Nanobody side chains against an Asp23/Gls24 family protein

The target is an Asp23/Gls24 family envelope stress response protein from Shuttleworthia, or possibly one domain of it. Its site is a largely hydrophobic helical surface bordered by polar residues and loops.

Target sequence: MAENHFAINEGVNVANDVFSIIAGLAACEVDGVSSLGGNLDAGSISKTTSSKLSRSVRLVRADDNTLRVAIIINLEFGYEIPKVCAQVQDRIKTTVENMTGLKVSEVNVRVEGVRLS

Starting nanobody: QVQLVESGGGLVQAGGSLRLSCAASGSTFRLAIMGWYRQAPGKQRDFLAVILDSGNTAYADSVKGRFTISRDNAKNTAYLQMNSLKVEDTAVYYCAADPTVSVGYDYWGQGTQVTVSS

A model of the two together, with the target as the first chain:
């Protein structure tokens, strides 16, 4: 059984909300992302509870100063899903690494739904 | 136009303390994120601490317990309290800030020198 995949409901969440907030906001900056899972939009991410945020963003700290990130997103209609997901992975990795100095080894992106305009 | 101005740097003996300030001038809106970095000669710029406008903070492992970041949202000012300073803390300290959380920080200060003597 391959256990290289990291899903939002696996692993121990990192207790620091700041990293989760940064990852969530970075995802919402990508064209084609309408919200995080549970329709948590960009304006709400920094204001929501840790419990609500953890339903859509989870960070697990690995042994060597690296993070594994799992995130659930909703997309706007009319975007190519694989392209948007790749852009989300890159944006989260770049933003988290630039703003925290930690390395990101994996970003697992799951699409919950697509918003009709 | 936002400018970040650091202050409070200087020369201090090992074991001493300094408090750095980073004031954002020209801003009429709240900065979503402010952070502190440092760069010693010949080294990469290192992350130290970050604070969100909500007050949530995170720290690099190397300074956790010795450094405390805080902010005054009304003044758009961040602070870095540095205790138990060591010679290896000698560096130029930079403030960074962003009005949103995007790819990286839009604004950087010019830096303030901190020198810790043995």
């Amino acid at each position: 059984m391959a256990e290289n995949h990291f899903a939002i409901n696996e692993g121990v969440n990192v207790a620091n909300d700041v990293f989760s907030i940064i990852a969530g906001l970075a995802a919402c900056e990508v064209d084609g992302v309408s919200s995080l899972g549970g329709n948590l939009d960009a304006g709400s991410i920094s204001k929501t509870t840790s419990s609500k945020l953890s339903r859509s963003v989870r960070l697990v700290r690995a042994d060597d100063n690296t993070l594994r990130v799992a995130i659930i997103i909703n997309l706007e209609f009319g975007y190519e899903i694989p392209k948007v997901c790749a852009q989300v992975q890159d944006r989260i990795k770049t933003t988290v690494e630039n703003m925290t100095g930690l390395k990101v080894s994996e970003v697992n992106v799951r699409v919950e739904g697509v918003r009709l305009s | 136009q936002v400018q970040l101005v650091e202050s409070g740097g200087g020369l201090v003996q090992a074991g001493g303390s300094l408090r750095l300030s980073c004031a954002a001038s020209g801003s009429t809106f709240r900065l979503a994120i402010m952070g502190w970095y440092r760069q010693a000669p010949g080294k990469q710029r290192d992350f130290l601490a970050v604070i969100l406008d909500s007050g949530n903070t995170a720290y690099a492992d190397s300074v956790k317990g010795r450094f405390t970041i805080s902010r005054d949202n009304a003044k758009n000012t961040a602070y870095l309290q540095m205790n138990s300073l060591k010679v290896e803390d000698t560096a130029v300290y930079y403030c960074a800030a962003d009005p949103t959380v995007s790819v990286g920080y839009d604004y950087w200060g010019q830096g303030t020198q901190v020198t810790v003597s043995s």

Numbering runs sequentially along each chain, not by an antibody scheme. Every structure and outcome here comes from a computer prediction, and none from an experiment. Swaps are always in the binder, whose binding loops are CDR1, CDR2 and CDR3.

Problem 1. Binder Ser54 in CDR2 grazes target Ser46. In CDR3, Gly104 grazes target Met99, while Tyr105 packs against it and hydrogen-bonds to its backbone. What do S54W, G104W and Y105K do?

Solution. Predicted affinity decreases, and the start remains the best design so far. No reliable pose emerges. Two tryptophans may crowd the interface, or lysine may replace the aromatic ring poorly.

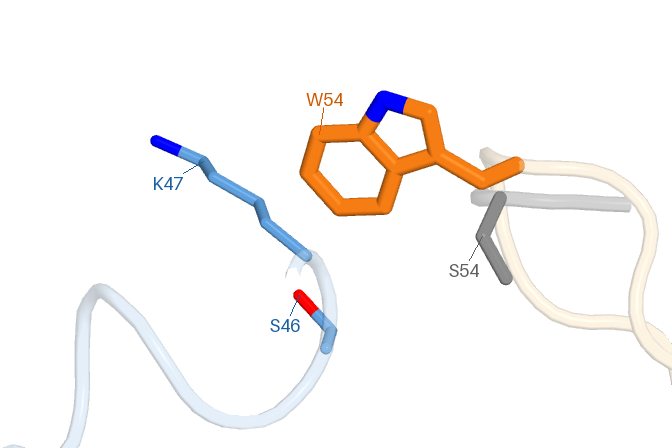
S54W, overlaid on the earlier pose, with the old side chain gray, the new one orange and target Ser46 and Lys47 blue. Each close-up shows one of several predicted models, with close polar atoms joined by dashes; the discussion ignores those that don't recur across predictions.

Problem 2. In CDR2, Leu52 rests on target Val18 and Ile21, Asn56 brushes both, and Val50 brushes Val18. How does a design with V50M, L52S and N56Y fare?

Solution. It has lower predicted affinity and an uncertain placement. Losing leucine's hydrophobic cover is one plausible cause among the three swaps.

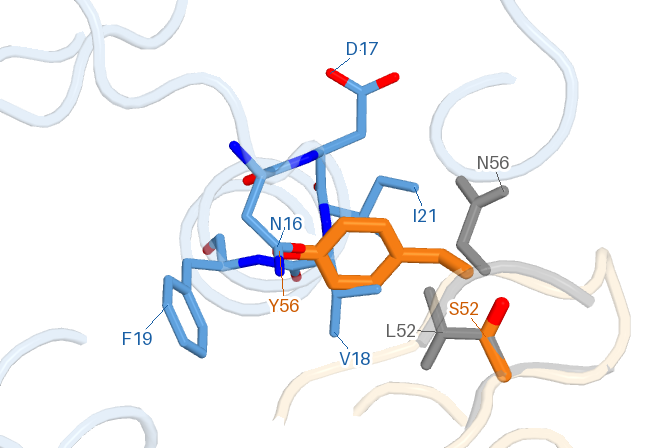
N56Y and L52S, overlaid on the earlier pose, near target Val18 and Ile21.

Problem 3. What if L52I alone changes the residue lying on target Val18 and Ile21?

Solution. Predicted affinity is essentially unchanged, so Leu52 stays. Isoleucine packs only against Ile21, but its similar size and hydrophobicity apparently suffice.

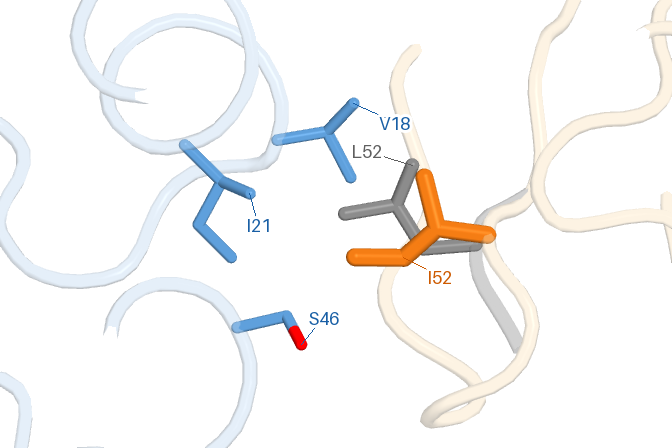
L52I with target Val18, Ile21 and Ser46.

Problem 4. In CDR3, binder Thr100 has no lasting contact, and the backbone of Ser102 hydrogen-bonds to target Thr95. What follows from T100V and S102L?

Solution. The pair decreases predicted affinity and leaves the pose unresolved. Leucine may be too bulky where the backbone approaches the target, though valine could also contribute.

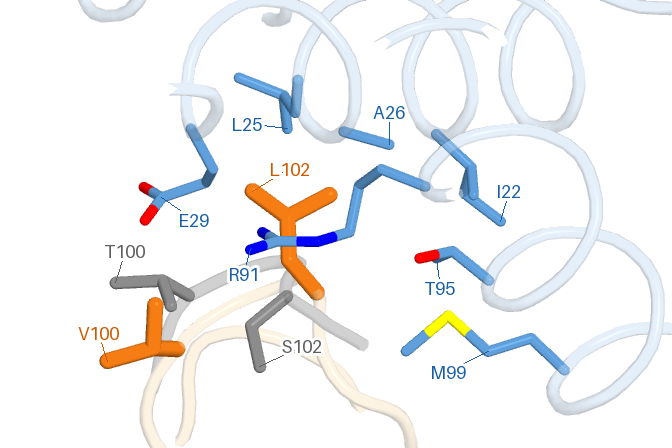
S102L and T100V near target Leu25, Glu29 and Thr95.

Problem 5. Binder Leu52 covers target Val18 and Ile21, and nearby Ala58 packs against target Val18 and Phe19. What is the effect of L52N with A58P?

Solution. Predicted affinity decreases, with no dependable pose. Asparagine is a polar partner for a hydrophobic patch, and proline may distort the backbone, so either could be responsible.

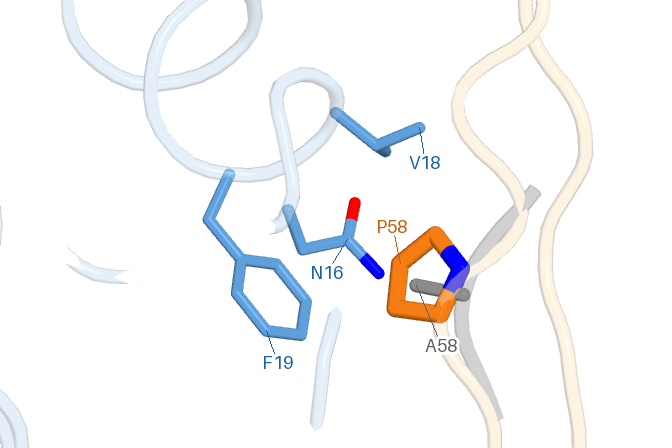
A58P, overlaid on the earlier pose, beside target Asn16, Val18 and Phe19.

Problem 6. Binder Ser102 bonds to target Thr95 through its backbone. What happens with S102G alone?

Solution. Predicted affinity increases, making this the best design so far. Glycine keeps the bond. Binder Val103 now packs against target Glu29, giving up its contact with Arg91 and its backbone bond to Asn98, and binder Val101 loses target Met99. Removing the side chain probably lets CDR3 settle differently.

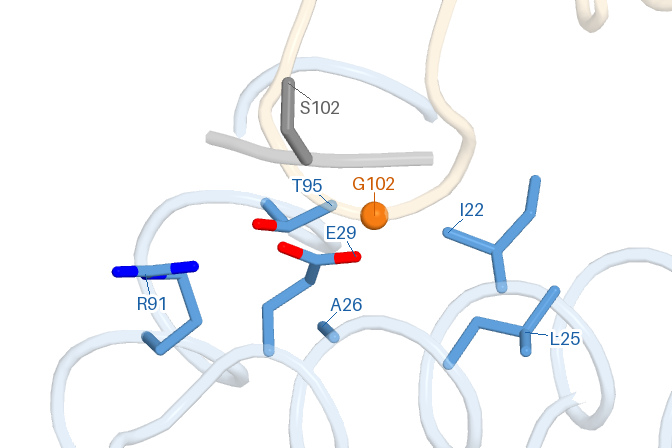
S102G near target Ala26, Glu29 and Thr95.

Problem 7. Binder Val50 now lightly touches target Val18 and Phe19, Asn56 skims target Val18, Ile21 and Ser46, and Gly104 skims target Thr95. What do V50F, N56L and G104S bring?

Solution. They bring a large decrease in predicted affinity and no trustworthy pose. All three add bulk, and a light contact need not mean spare room.

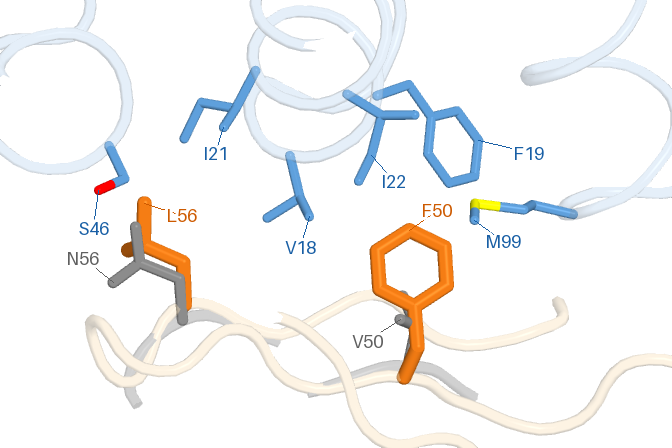
V50F and N56L near target Val18, Phe19 and Ile21.

Problem 8. Binder Val50 and Asn56 both sit at the edge of target Val18. How do V50A and N56D compare with the best design so far?

Solution. Predicted affinity decreases sharply, and the binder cannot be placed reliably. Alanine may leave a gap, or aspartate may be repelled by nearby target Asp17.

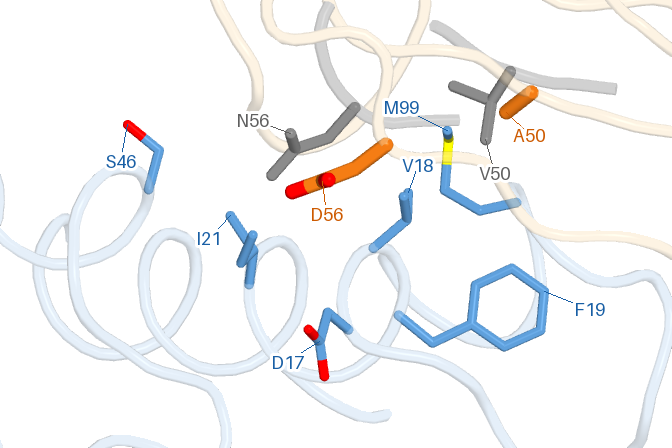
N56D and V50A near target Asp17, Val18 and Phe19.

Problem 9. Binder Asn56 skims target Val18, Ile21 and Ser46, binder Thr100 grazes target Glu29, and Gly102 bonds to target Thr95. What comes of N56Q, T100V and G102V?

Solution. The result is a decrease in predicted affinity, without a settled pose. Bulk at 102 is again a suspect, but so is T100V, which both trials share.

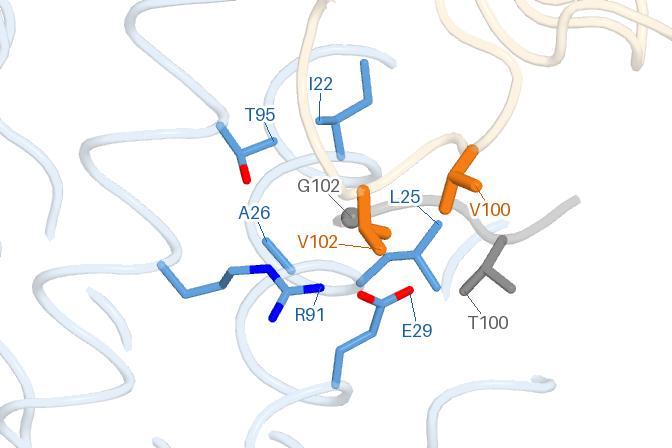
G102V and T100V near target Leu25, Glu29 and Thr95.

Problem 10. Binder Ser54 has no steady partner, and Asn56 only brushes target Val18, Ile21 and Ser46. What do S54T and N56K do?

Solution. Predicted affinity decreases greatly, and no convincing pose appears. The old residues' sparse contacts do not explain this.

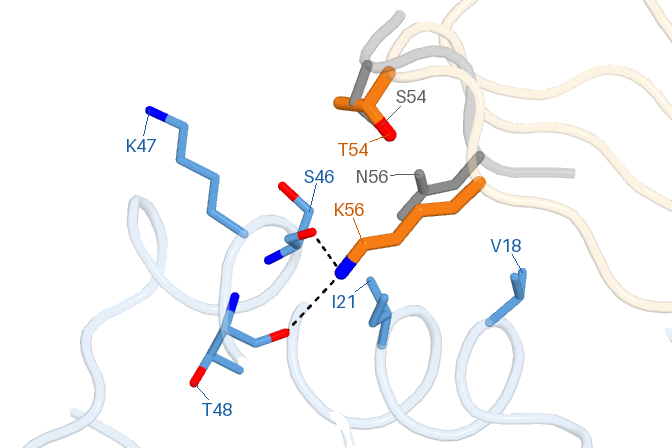
N56K and S54T near target Ser46, Lys47 and Thr48.

Problem 11. In CDR3, Val103 packs against target Glu29, and Gly104 just reaches target Thr95. How do V103R and G104P perform?

Solution. Together they increase predicted affinity and join S102G in the best design so far. Arg103 forms a salt bridge with Glu29, despite lying near the like charge of target Arg91. Pro104 packs against target Thr95 and Asn98, and binder Tyr105 gains a backbone hydrogen bond to Asn98. Charge pairing and a stiffer loop may both help.

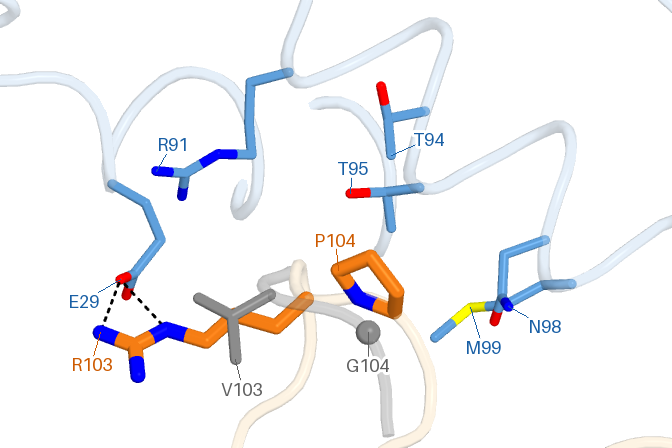
V103R and G104P with target Glu29, Arg91, Thr95 and Asn98.

Problem 12. Binder Asn56 brushes target Val18 and Ile21, Val101 lies against target Ile22 and Leu25, and Gly102 bonds to target Thr95. What results from N56Y, V101N and G102L?

Solution. A steep decrease in predicted affinity results, with the pose in doubt. Likely causes include a polar amide on the hydrophobic helix and crowding at 102.

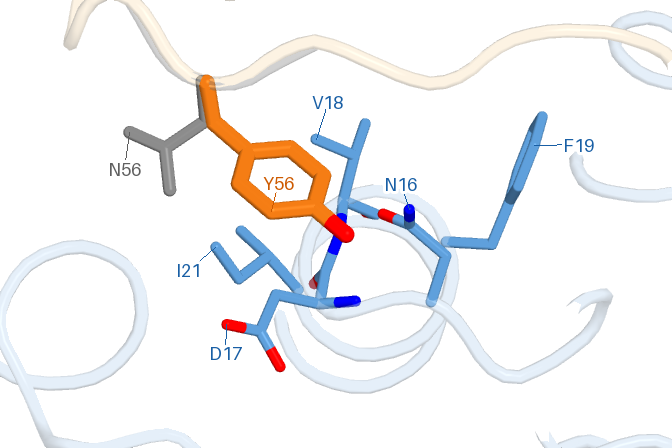
N56Y, overlaid on the earlier pose, near target Val18 and Ile21.

Problem 13. Binder Val50 now packs against target Phe19, while Val101 covers target Ile22 and Leu25. What do V50I and V101G change?

Solution. Predicted affinity decreases markedly. The pose shifts, with Ile50 meeting target Ile22 and Met99 and Gly101 only grazing target Leu25 and Glu29. Binder Arg103 leaves target Arg91, and Tyr105 loses its bond to target Asn98. Removing valine's packing may be the main cost, though the trial does not isolate it.

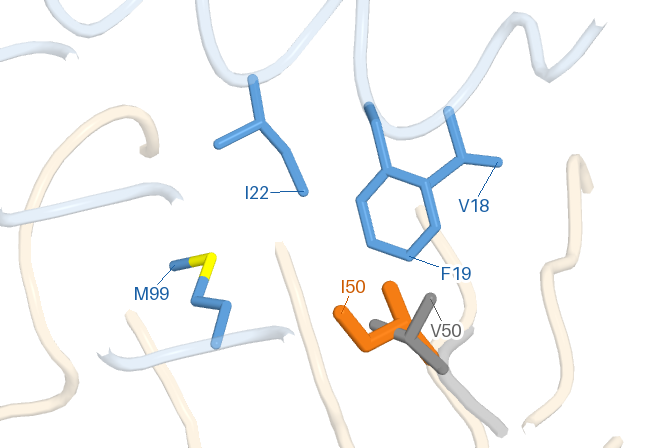
V50I with target Phe19, Ile22 and Met99.

Problem 14. Binder Ala32 in CDR1 makes no persistent contact with the target. What does A32L do?

Solution. This single swap causes a large decrease in predicted affinity and leaves no credible pose. Target contacts offer no explanation, but leucine might disturb the binder's own loops.

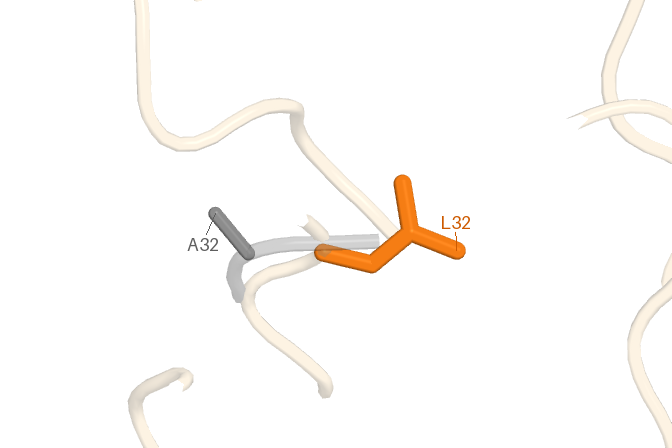
A32L, overlaid on the earlier pose, with no target residue close enough to draw.

Problem 15. In CDR2, Asn56 brushes target Val18 and Ile21, and Thr57 brushes target Asn16 and Val18. Binder Tyr105 packs against target Met99 and bonds through its backbone to target Asn98. How do N56K, T57A and Y105F fare?

Solution. Predicted affinity increases, and all three enter the best design so far. Lys56 hydrogen-bonds to the backbone of target Ser46, and Ala57 keeps the same light contacts. Phe105 stays on Met99 without the Asn98 bond. Lysine's reach may help, but N56K also featured in trial 10's decrease, so the surrounding residues seem to matter.

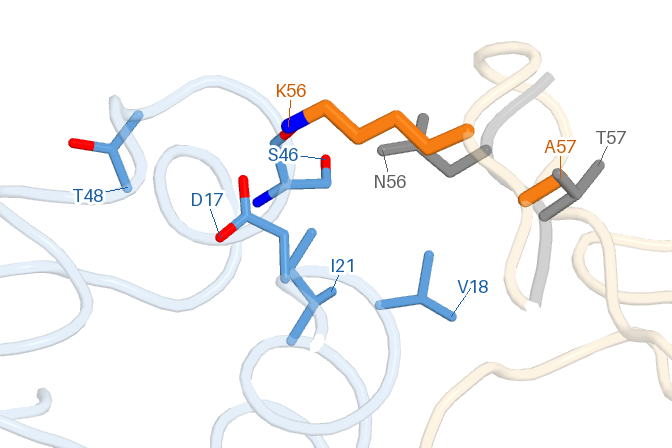
N56K and T57A near target Val18, Ile21 and Ser46.

Problem 16. Binder Ser54 still lacks a steady contact. What does S54T do on its own?

Solution. Predicted affinity holds about level, and Ser54 stays. Threonine only grazes target Ser46. Both swaps from trial 10 are now present without penalty, suggesting that their effect depends on the rest of the binder.

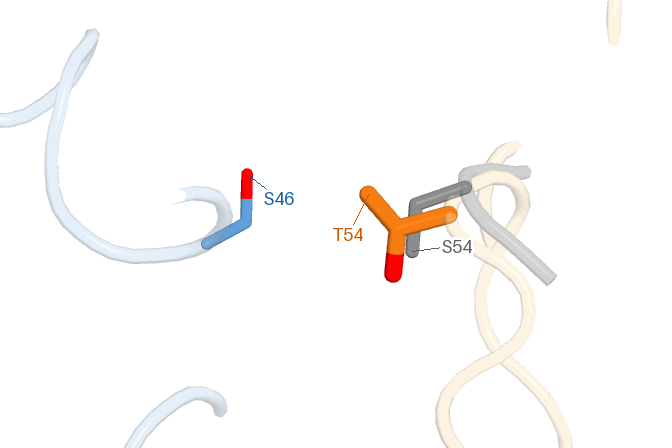
S54T beside target Ser46.

The overall best design comes from trial 15 and carries N56K, T57A, S102G, V103R, G104P and Y105F. Its predicted affinity is far above the start's, with moderate confidence in the modelled interface.

Final nanobody: QVQLVESGGGLVQAGGSLRLSCAASGSTFRLAIMGWYRQAPGKQRDFLAVILDSGKAAYADSVKGRFTISRDNAKNTAYLQMNSLKVEDTAVYYCAADPTVGRPFDYWGQGTQVTVSS

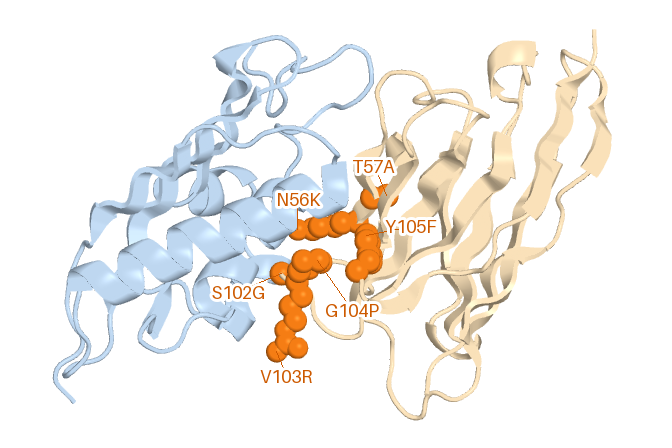
The final complex, with the target pale blue, the binder pale orange and the side chains changed from the start as orange spheres.

The predictions favor hydrophobic cover for the target's helices. Binder Leu52 (or isoleucine) and Ala58 serve the patch of target Val18, Phe19 and Ile21. Binder Ile33 and Val101 both meet target Ile22, with Val101 also on Leu25, while Ile33 and aromatic Phe105 meet target Met99. In the framework, which no trial varies, Tyr37 packs against target Met99 and bonds to its backbone, Phe47 covers target Val12 and Phe19, and Asp61 makes a backbone bond with target Gly11.

Around this core, the predictions favor binder glycine at 102 for the approach to target Thr95, arginine at 103 facing target Glu29, and proline at 104 against target Thr95 and Asn98. In this setting, binder lysine at 56 suits the backbone of target Ser46.

They argue against leucine at binder position 32. Less certainly, since these swaps come in groups, they also disfavor small or polar replacements at 52 and 101, bulk at 102, and replacing Val50.